# Mutations in an antibody Fv modelled against a bacterial DUF6916 domain-containing protein

The target is a bacterial DUF6916 domain-containing protein.

Target sequence (residues cited without a prefix): MLEKVEKAMFEPHLGELFQLGSDDAALLQVKLVEVNSLGSKPQENELREPFSLVFKDEQEESLPQGIYALNHEKLGQLDIFLVPIGPAREDGFLYEAVFA

Starting Fv (heavy chain H: and light chain L:, each numbered sequentially): VH: QVQLVQSGGEVKKPGASVKVSCKASGYTFTQHFLSWVRQAPGQGLEWMGWILAVMGMTNYEQKFQGRVTMTTDTSTGTAYMELRSLTSDDTAVYYCARISLRRDRRRGSKALDVWGQGTTVTVSS VL: DIQLTQSPDSLAVSLGERATINCKSSQSILKEALGKDQLAWYQQKPGQPPKLLIYWASYRQSGVPDRFSGSGSGTDFTLTISSLQAEDVAVYYCQQYLNYRYTFGGGTKVDIK

A model of the two together, with the target as the first chain:
């Protein structure tokens, strides 16, 4: 588990595939399509800038809101809270993971 | 039936703290974000921040950073908002509100779909 | 941060007539990947909490009467009450929720003329 996860760790990986899993589930492949700021850093420089990641699955909505394991070959594994947010403008379905 | 029921009104002196509770029922508390919004007398709505109960994750509006603490008790389905170092400018009605679940392709969003009844906090010297 | 400006501050409309409320954001609130503007409208009656009317700029929340409609895109948004009823006397707020950060407009008070 990454001790400290920051927005900049994901920006180089836009467009790359990640794997999602749960205690009960098979893996699902998703593509990272957005890295967003959720606000400014606190006045103290020691705190992380809040951010979100948007992932696209090419299939219909299949995952409920909840905690999932996110895996990437270079970034390793971390637990995320994933929110299904709707059909993509193009084909596919979007999920958002929030880091604050 | 989804409900958010808040604690009763409070009167505080400047410099004190207040802790407002918000008890959720009718949905899976841990699967939602909960937002806090306040409204000063005769004024508009002001967002304070949100909390995600299952992870203890919070995001505060900059104005309240350092003065507000949002917490939850997942065993009781209750959220709390504590505001410290109160001044008369903090006199307001404080609301908790649920950030909406996505239930289908046409409904639900990140909007605030269920609101508590509000808790009046009066700060007077 | 994204600021929302509502106009007018108040309006008076005869029963059965159209009420129009405007909301302007300081920048785009479009969620690009989703293709939806992240704007909501709320109704607040005296002594009550706000009630969600519209999300994604134009989608009516369940149970909201057809006379309420939202329109607009980009930075300019409108709430329309096509035939004002007595129970519609309230303050109306627009609100953006792009990137899980929430900003409210200043509110528009609607009264019967």
């Amino acid at each position: 588990m990454l001790e400290k996860v920051e927005k900049a760790m994901f920006e180089p990986h836009l467009g790359e595939l990640f794997q999602l899993g749960s205690d009960d589930a098979a893996l699902l492949q998703v593509k990272l399509v957005e890295v967003n700021s959720l606000g400014s850093k606190p006045q103290e420089n020691e705190l992380r800038e809040p951010f979100s990641l948007v992932f696209k699955d090419e299939q219909e909505e299949s995952l409920p809101q909840g905690i999932y394991a996110l895996n990437h070959e270079k970034l390793g594994q971390l637990d995320i809270f994933l929110v299904p947010i709707g059909p993509a403008r193009e084909d596919g379905f979007l999920y958002e993971a929030v880091f604050a | 039936q989804v409900q958010l029921v808040q604690s009763g009104g409070e009167v505080k002196k400047p410099g004190a703290s207040v802790k407002v509770s918000c008890k959720a029922s009718g949905y899976t508390f841990t699967q939602h974000f909960l937002s806090w919004v306040r409204q000063a007398p005769g004024q508009g709505l002001e967002w304070m921040g949100w909390i995600l109960a299952v992870m203890g994750m919070t995001n505060y509006e900059q104005k309240f950073q350092g003065r507000v603490t949002m917490t939850t008790d997942t065993s009781t389905g209750t959220a709390y908002m504590e505001l410290r170092s109160l001044t008369s400018d903090d006199t307001a009605v404080y609301y908790c509100a649920r950030i909406s679940l996505r239930r289908d392709r046409r409904r639900g969003s990140k909007a605030l779909d269920v609101w508590g009844q509000g808790t009046t906090v009066t700060v007077s010297s | 941060d994204i600021q929302l400006t509502q106009s007018p501050d108040s309006l008076a409309v005869s029963l059965g007539e159209r009420a129009t409320i405007n909301c302007k954001s300081s920048q785009s609130i479009l969620k690009e990947a989703l293709g939806k503007d992240q704007l909501a409208w709320y109704q607040q009656k005296p002594g009550q909490p706000p009630k969600l009317l519209i999300y994604w700029a134009s989608y009516r929340q369940s149970g909201v009467p057809d006379r309420f409609s939202g329109s607009g895109s980009g930075t300019d948004f409108t709430l329309t009450i096509s035939s004002l009823q007595a129970e519609d006397v309230a303050v109306y707020y627009c609100q953006q929720y792009l990137n899980y950060r929430y900003t409210f407009g200043g509110g528009t008070k609607v009264d019967i003329k």

All structures and outcomes here are model predictions, and experiments might show different effects on binding.

## L:leucine 34 to asparagine

L:Leu34, in CDR-L1, rests against Gly86 and Leu94 on the target's strands. With asparagine in its place, predicted affinity is lower. The complex cannot be modelled reliably, but a polar amide probably suits this nonpolar patch poorly.

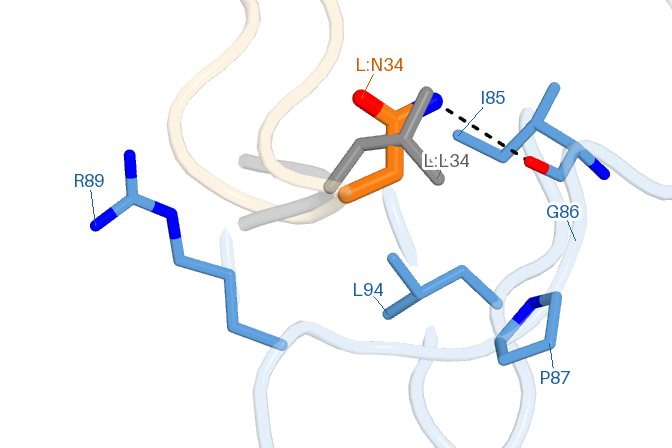
L:leucine 34 to asparagine near Gly86 and Leu94, with the old side chain gray, the new one orange and target residues blue. Dashes in these pictures mark polar contacts in a single prediction; the text follows the consensus of the predictions, so the two can differ.

## H:phenylalanine 33 to leucine and L:tyrosine 100 to alanine

H:Phe33 in CDR-H1 contacts Phe81 and Val98, while L:Tyr100 in CDR-L3 covers Leu38, Glu96 and Val98. Replacing both rings is predicted to be severely damaging. No dependable binding geometry emerges. Lost hydrophobic burial is a likely cause, though the two contributions cannot be separated.

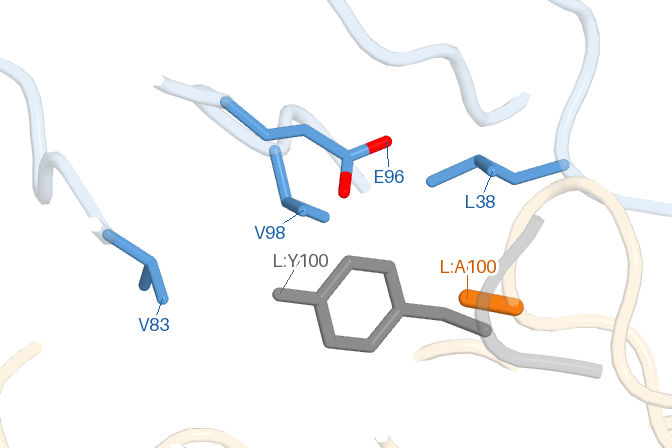
L:tyrosine 100 to alanine beside Leu38, Val83, Glu96 and Val98.

## H:arginine 106 to glycine

H:Arg106, in CDR-H3, has no lasting contact with the target. Computed binding goes up with glycine, and this design becomes the parent sequence. The glycine makes no steady contact either. Elsewhere, H:Gln31 reaches Phe81 and L:Tyr100 hydrogen-bonds to Glu96, while H:Leu101 leaves Gln65 and H:Arg105 loses its salt bridge to Glu60. The benefit may be indirect, arising from a more flexible loop.

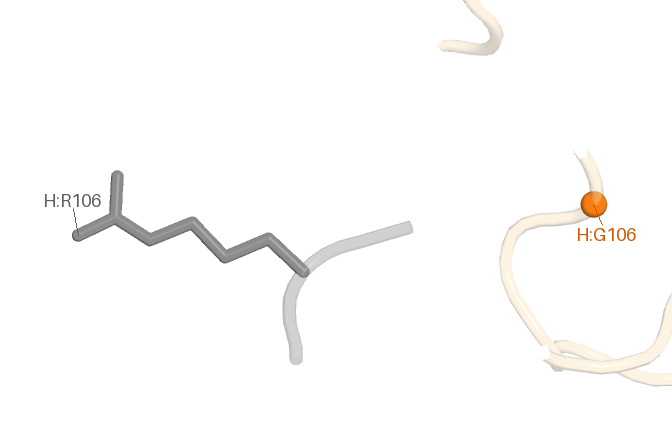
H:arginine 106 to glycine, with the old binder laid onto the new pose and no target residue close enough to draw.

## H:leucine 52 to phenylalanine

H:Leu52, in CDR-H2, lies against Phe81. Phenylalanine here is predicted to be neutral, and the parent sequence is unchanged. The new ring also meets Phe81, but H:Gln31 and H:Val54 lose touch with that residue, so the extra bulk may merely displace its neighbours.

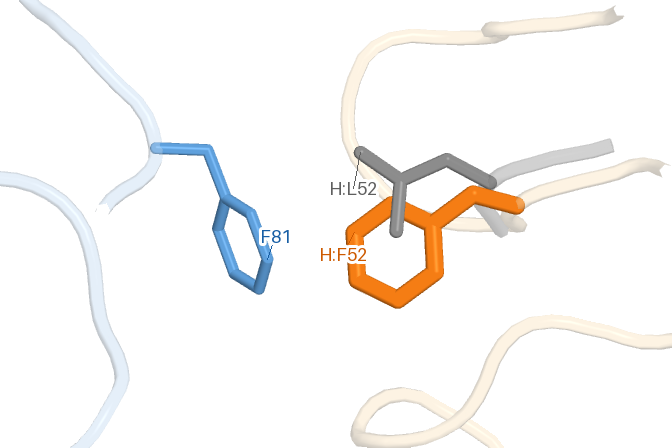
H:leucine 52 to phenylalanine next to Phe81.

## H:leucine 101 to threonine and L:tyrosine 100 to tryptophan

H:Leu101 in CDR-H3 now contacts Val83, and L:Tyr100 spans Leu38, Glu96 and Val98, hydrogen-bonding to Glu96. The double mutant is expected to be a stronger binder and becomes the parent sequence. Tryptophan preserves the tyrosine's interactions and extends to Val83, which H:Phe33 also reaches, whereas the threonine only grazes Gln65. The indole plausibly helps by combining a broad nonpolar face with a hydrogen-bond donor, although neither mutation is tested alone.

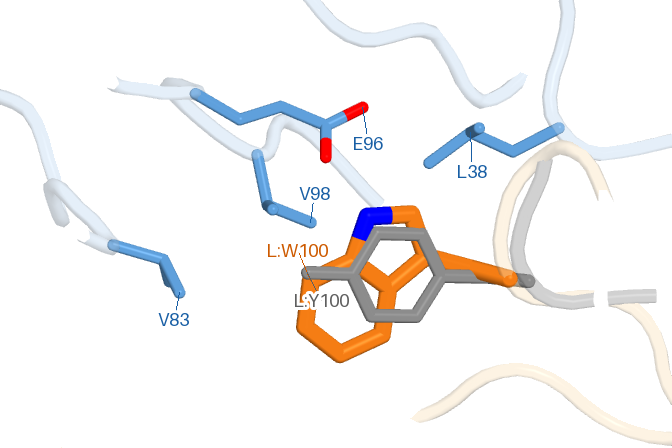
L:tyrosine 100 to tryptophan among Leu38, Val83, Glu96 and Val98.

## H:leucine 52 to methionine, H:glycine 108 to threonine, L:leucine 30 to lysine and L:arginine 101 to glutamine

H:Leu52 contacts Phe81, and L:Arg101 in CDR-L3 lies along Leu38 and Gly39. H:Gly108 in CDR-H3 and L:Leu30 in CDR-L1 only brush Ile85 and Arg89, respectively. Predicted affinity is much lower with these four mutations, and they are discarded.

The methionine keeps Phe81, the threonine bonds to the backbone of Pro84 and Ile85, and the glutamine bonds to the Leu38 backbone but loses Gly39. The lysine brings a positive charge close to Arg89. Repulsion there is a plausible cause, though H:Phe33 and L:Trp100 also lose Val83.

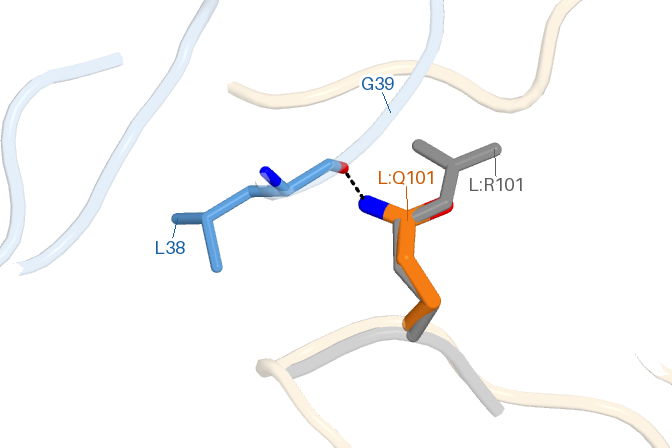
L:arginine 101 to glutamine beside Leu38 and Gly39.

## H:valine 54 to isoleucine, H:arginine 102 to glycine, H:glycine 108 to serine and H:lysine 110 to leucine

H:Val54 in CDR-H2 touches Phe81. In CDR-H3, H:Arg102 pairs with Glu61 and rests on Pro84 and Phe93, H:Gly108 skims Ile85, and H:Lys110 pairs with Glu96. Together the mutations are predicted to be beneficial, giving a new parent sequence.

The isoleucine stays on Phe81, and the leucine has no stable partner. The backbone of H:Gly102 bonds to Gln65, while H:Ser108 nestles against Ile85 and bonds to the backbone of Pro84 and Ile85. These bonds may outweigh the lost salt bridges, but threonine makes the same ones in the preceding design, so those at H:108 cannot guarantee a gain.

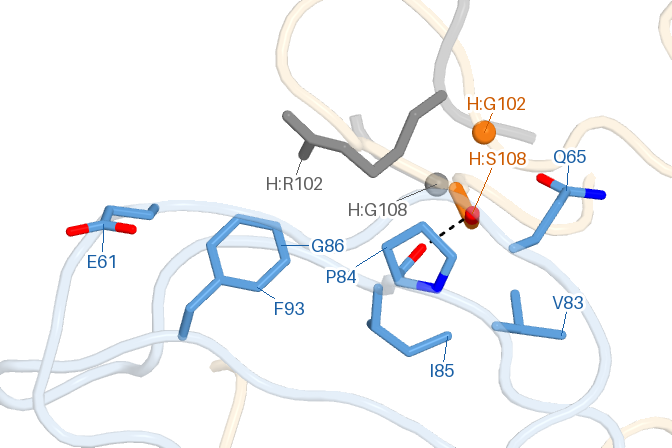
H:arginine 102 to glycine and H:glycine 108 to serine near Glu61, Gln65, Pro84 and Ile85.

## L:asparagine 99 to tyrosine and L:tryptophan 100 to tyrosine

In CDR-L3, L:Asn99 touches Asn36, and L:Trp100 covers Leu38, Val83, Glu96 and Val98. Computed binding goes down with the two tyrosines. L:Tyr99 adds Leu38, and L:Tyr100 retains the bond to Glu96 but falls short of Val83. H:Phe33 also loses Phe81 and Val83, suggesting a looser hydrophobic centre.

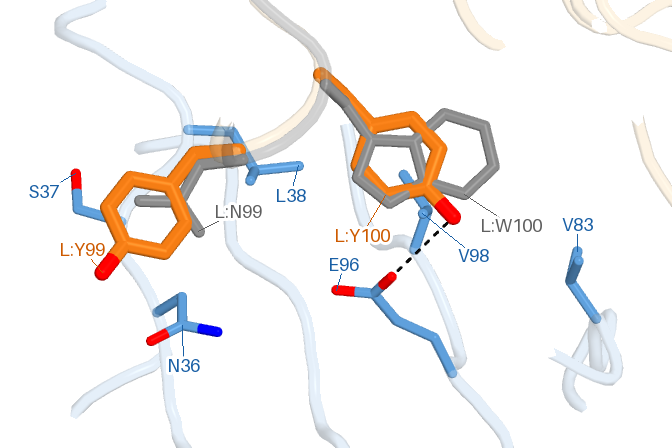
L:asparagine 99 to tyrosine and L:tryptophan 100 to tyrosine near Asn36, Leu38, Val83 and Glu96.

## H:glycine 102 to tyrosine and L:tryptophan 100 to glutamine

The parent sequence retains H:Gly102, whose backbone bonds to Gln65, and L:Trp100, with its packing and bond to Glu96. This design is expected to be a weaker binder. The tyrosine finds no steady partner, the glutamine scarcely reaches Glu96 and Val98, and H:Ser108 detaches from Ile85. Either a disturbed CDR-H3 or the missing indole could be responsible.

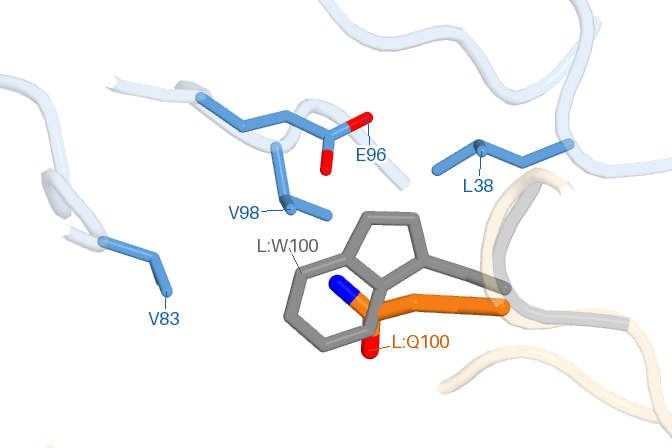
L:tryptophan 100 to glutamine with Leu38, Val83, Glu96 and Val98.

## H:threonine 101 to isoleucine and L:alanine 33 to threonine

H:Thr101 now bonds to Gln65 and touches Val83. L:Ala33, in CDR-L1, sits against Glu34 and Leu94 and bonds through its backbone to Glu34 and Arg89. The pair is predicted to be tolerated without gain, so it is not kept. The threonine largely reproduces the alanine's contacts, and the isoleucine contacts Gln65 and Val83, while H:Gly102 loses its bond to Gln65. Added packing may offset the lost hydrogen bonding.

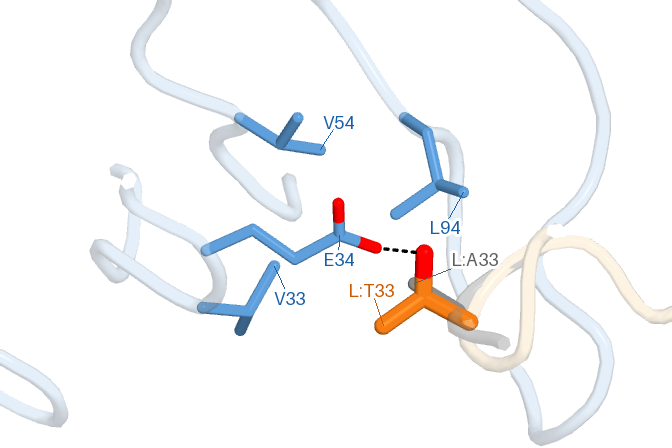
L:alanine 33 to threonine near Val33, Glu34, Val54 and Leu94.

## L:leucine 34 to phenylalanine and L:tryptophan 100 to leucine

L:Leu34 contacts Ile85, Gly86 and Leu94, and L:Trp100 stretches across Leu38, Val83, Glu96 and Val98. The mutations are predicted to be deleterious. Phenylalanine adds Pro87, but L:Glu32 loses its salt bridge to Arg89, and L:Leu100 makes only marginal contact with Val98. Hydrophobicity alone seems insufficient at L:100, although the phenylalanine may share the cost.

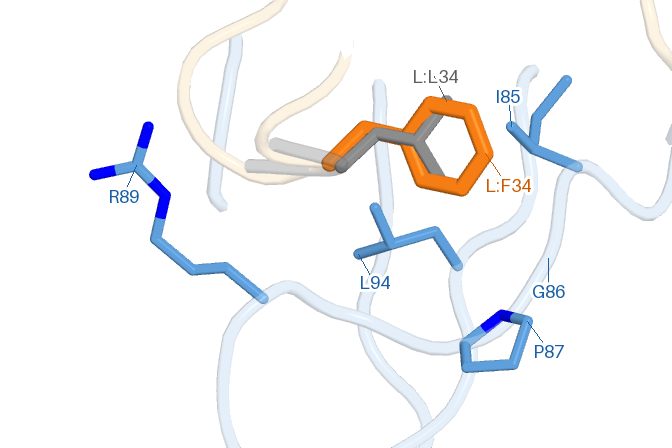
L:leucine 34 to phenylalanine beside Ile85, Gly86, Pro87 and Leu94.

## L:arginine 101 to valine

L:Arg101 lies along Leu38 and Gly39 in a target loop and bonds to the Leu38 backbone. With valine, predicted affinity is about the same, and the arginine stays. Valine still touches Leu38, now joined by L:Asn99, although the backbone bonds from both L:Arg101 and H:Asn59 disappear. Packing around Leu38 may compensate, and the charge appears dispensable.

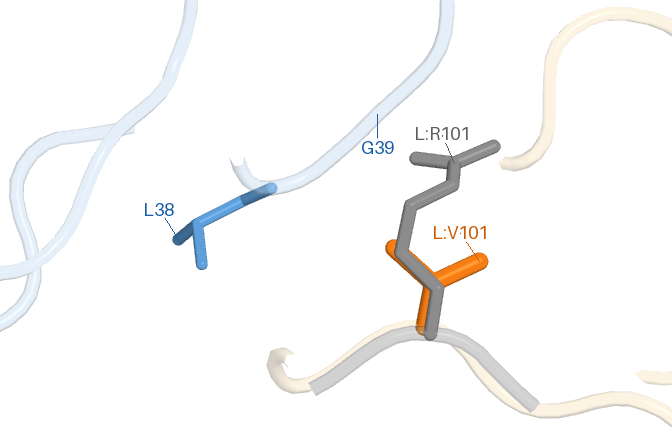
L:arginine 101 to valine beside Leu38 and Gly39.

## H:leucine 52 to phenylalanine and H:asparagine 59 to glycine

In CDR-H2, H:Leu52 meets Phe81 and H:Asn59 bonds to the Leu38 backbone. Computed binding goes down for this combination. The phenylalanine keeps Phe81, the glycine has no lasting contact, and H:Phe33 and L:Trp100 lose Val83. Because H:Phe52 is neutral in an earlier parent sequence, suspicion falls on the glycine. Altered packing may matter more than the missing bond, which the preceding design loses without cost.

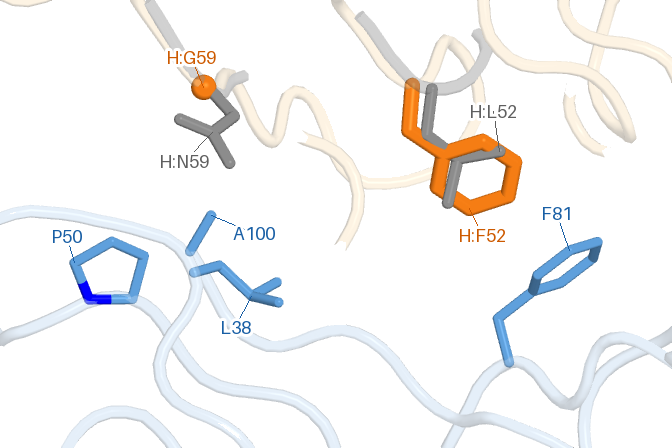
H:leucine 52 to phenylalanine and H:asparagine 59 to glycine with Leu38, Pro50, Phe81 and Ala100.

## H:glutamine 31 to leucine and L:tryptophan 100 to arginine

H:Gln31, in CDR-H1, bonds through its backbone to Gln65, and L:Trp100 bonds to Glu96 amid Leu38, Val83 and Val98. Predicted affinity is lower for the double mutant. The leucine keeps the backbone bond and adds Phe81. The arginine touches Val98 and forms a salt bridge with Glu96 but abandons Leu38 and Val83, so charge pairing probably cannot replace the indole's coverage.

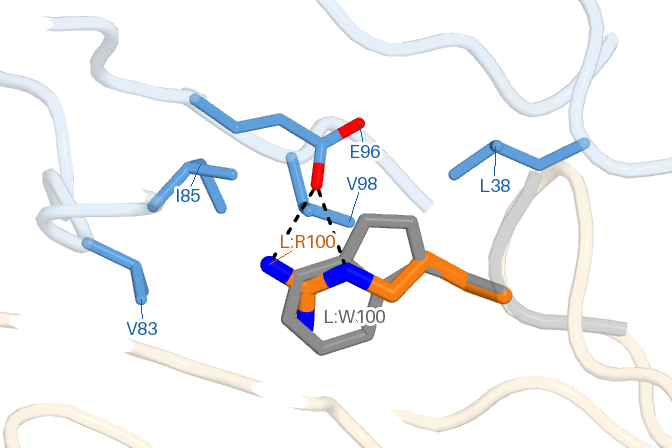
L:tryptophan 100 to arginine among Leu38, Val83, Glu96 and Val98.

## H:glutamine 31 to leucine, H:arginine 103 to glutamate, H:arginine 105 to proline and H:arginine 107 to tyrosine

H:Gln31 has its backbone bond to Gln65. In CDR-H3, H:Arg103 has no steady partner, H:Arg105 grazes Ser62 and Phe93, and H:Arg107 brushes Pro84, Ile85 and Pro87. The set is predicted to be neutral and is not adopted. The leucine again adds Phe81, the tyrosine settles on Gly86, Pro87 and Phe93, and the glutamate and proline make no lasting contact. The contacts do not explain why the added packing brings no gain.

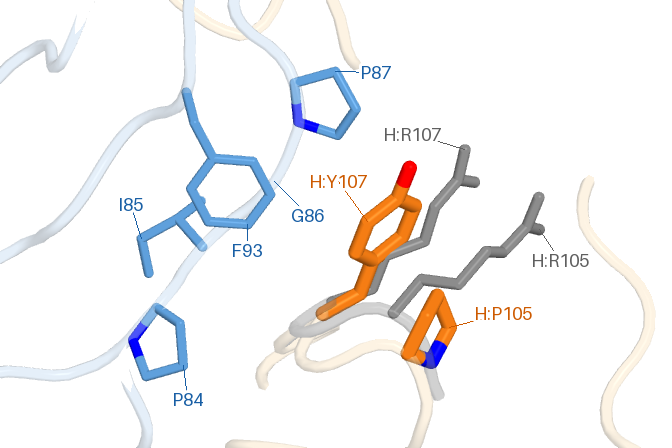
H:arginine 105 to proline and H:arginine 107 to tyrosine near Gly86, Pro87 and Phe93.

## The final design and what the predictions favor

The best design is the last parent sequence, carrying H:Ile54, H:Thr101, H:Gly102, H:Gly106, H:Ser108, H:Leu110 and L:Trp100. Its interface is modelled confidently, and its predicted affinity is much higher than that of the starting Fv.

Final sequence: VH: QVQLVQSGGEVKKPGASVKVSCKASGYTFTQHFLSWVRQAPGQGLEWMGWILAIMGMTNYEQKFQGRVTMTTDTSTGTAYMELRSLTSDDTAVYYCARISTGRDRGRSSLALDVWGQGTTVTVSS VL: DIQLTQSPDSLAVSLGERATINCKSSQSILKEALGKDQLAWYQQKPGQPPKLLIYWASYRQSGVPDRFSGSGSGTDFTLTISSLQAEDVAVYYCQQYLNWRYTFGGGTKVDIK

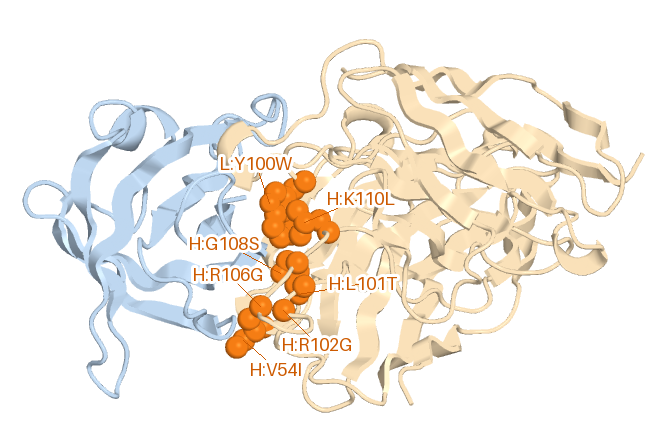
The final complex, with the target pale blue, the binder pale orange and side chains that differ from the start as orange spheres.

The predictions favor broad hydrophobic coverage of Leu38, Phe81, Val83 and Val98. Tryptophan at L:100 suits this surface while bonding to Glu96, and every design that replaces it is expected to bind more weakly, though always with a second mutation present. H:Phe33, H:Trp50, H:Leu52, H:Ile54 and H:Met57 complete the nonpolar face, and L:34 appears to need a nonpolar side chain against Gly86 and Leu94.

In CDR-H3, the models favor small residues: glycine at H:106 and, within a combined change, H:Gly102 and H:Ser108, which bond to Gln65 and the Pro84–Ile85 backbone. The final interface also retains salt bridges from L:Lys31 to Glu34 and Glu96 and from L:Glu32 to Arg89, whereas L:101 accepts valine. The changes to avoid are asparagine at L:34, loss of the indole at L:100 and, more tentatively, glycine at H:59 or a positive charge beside Arg89.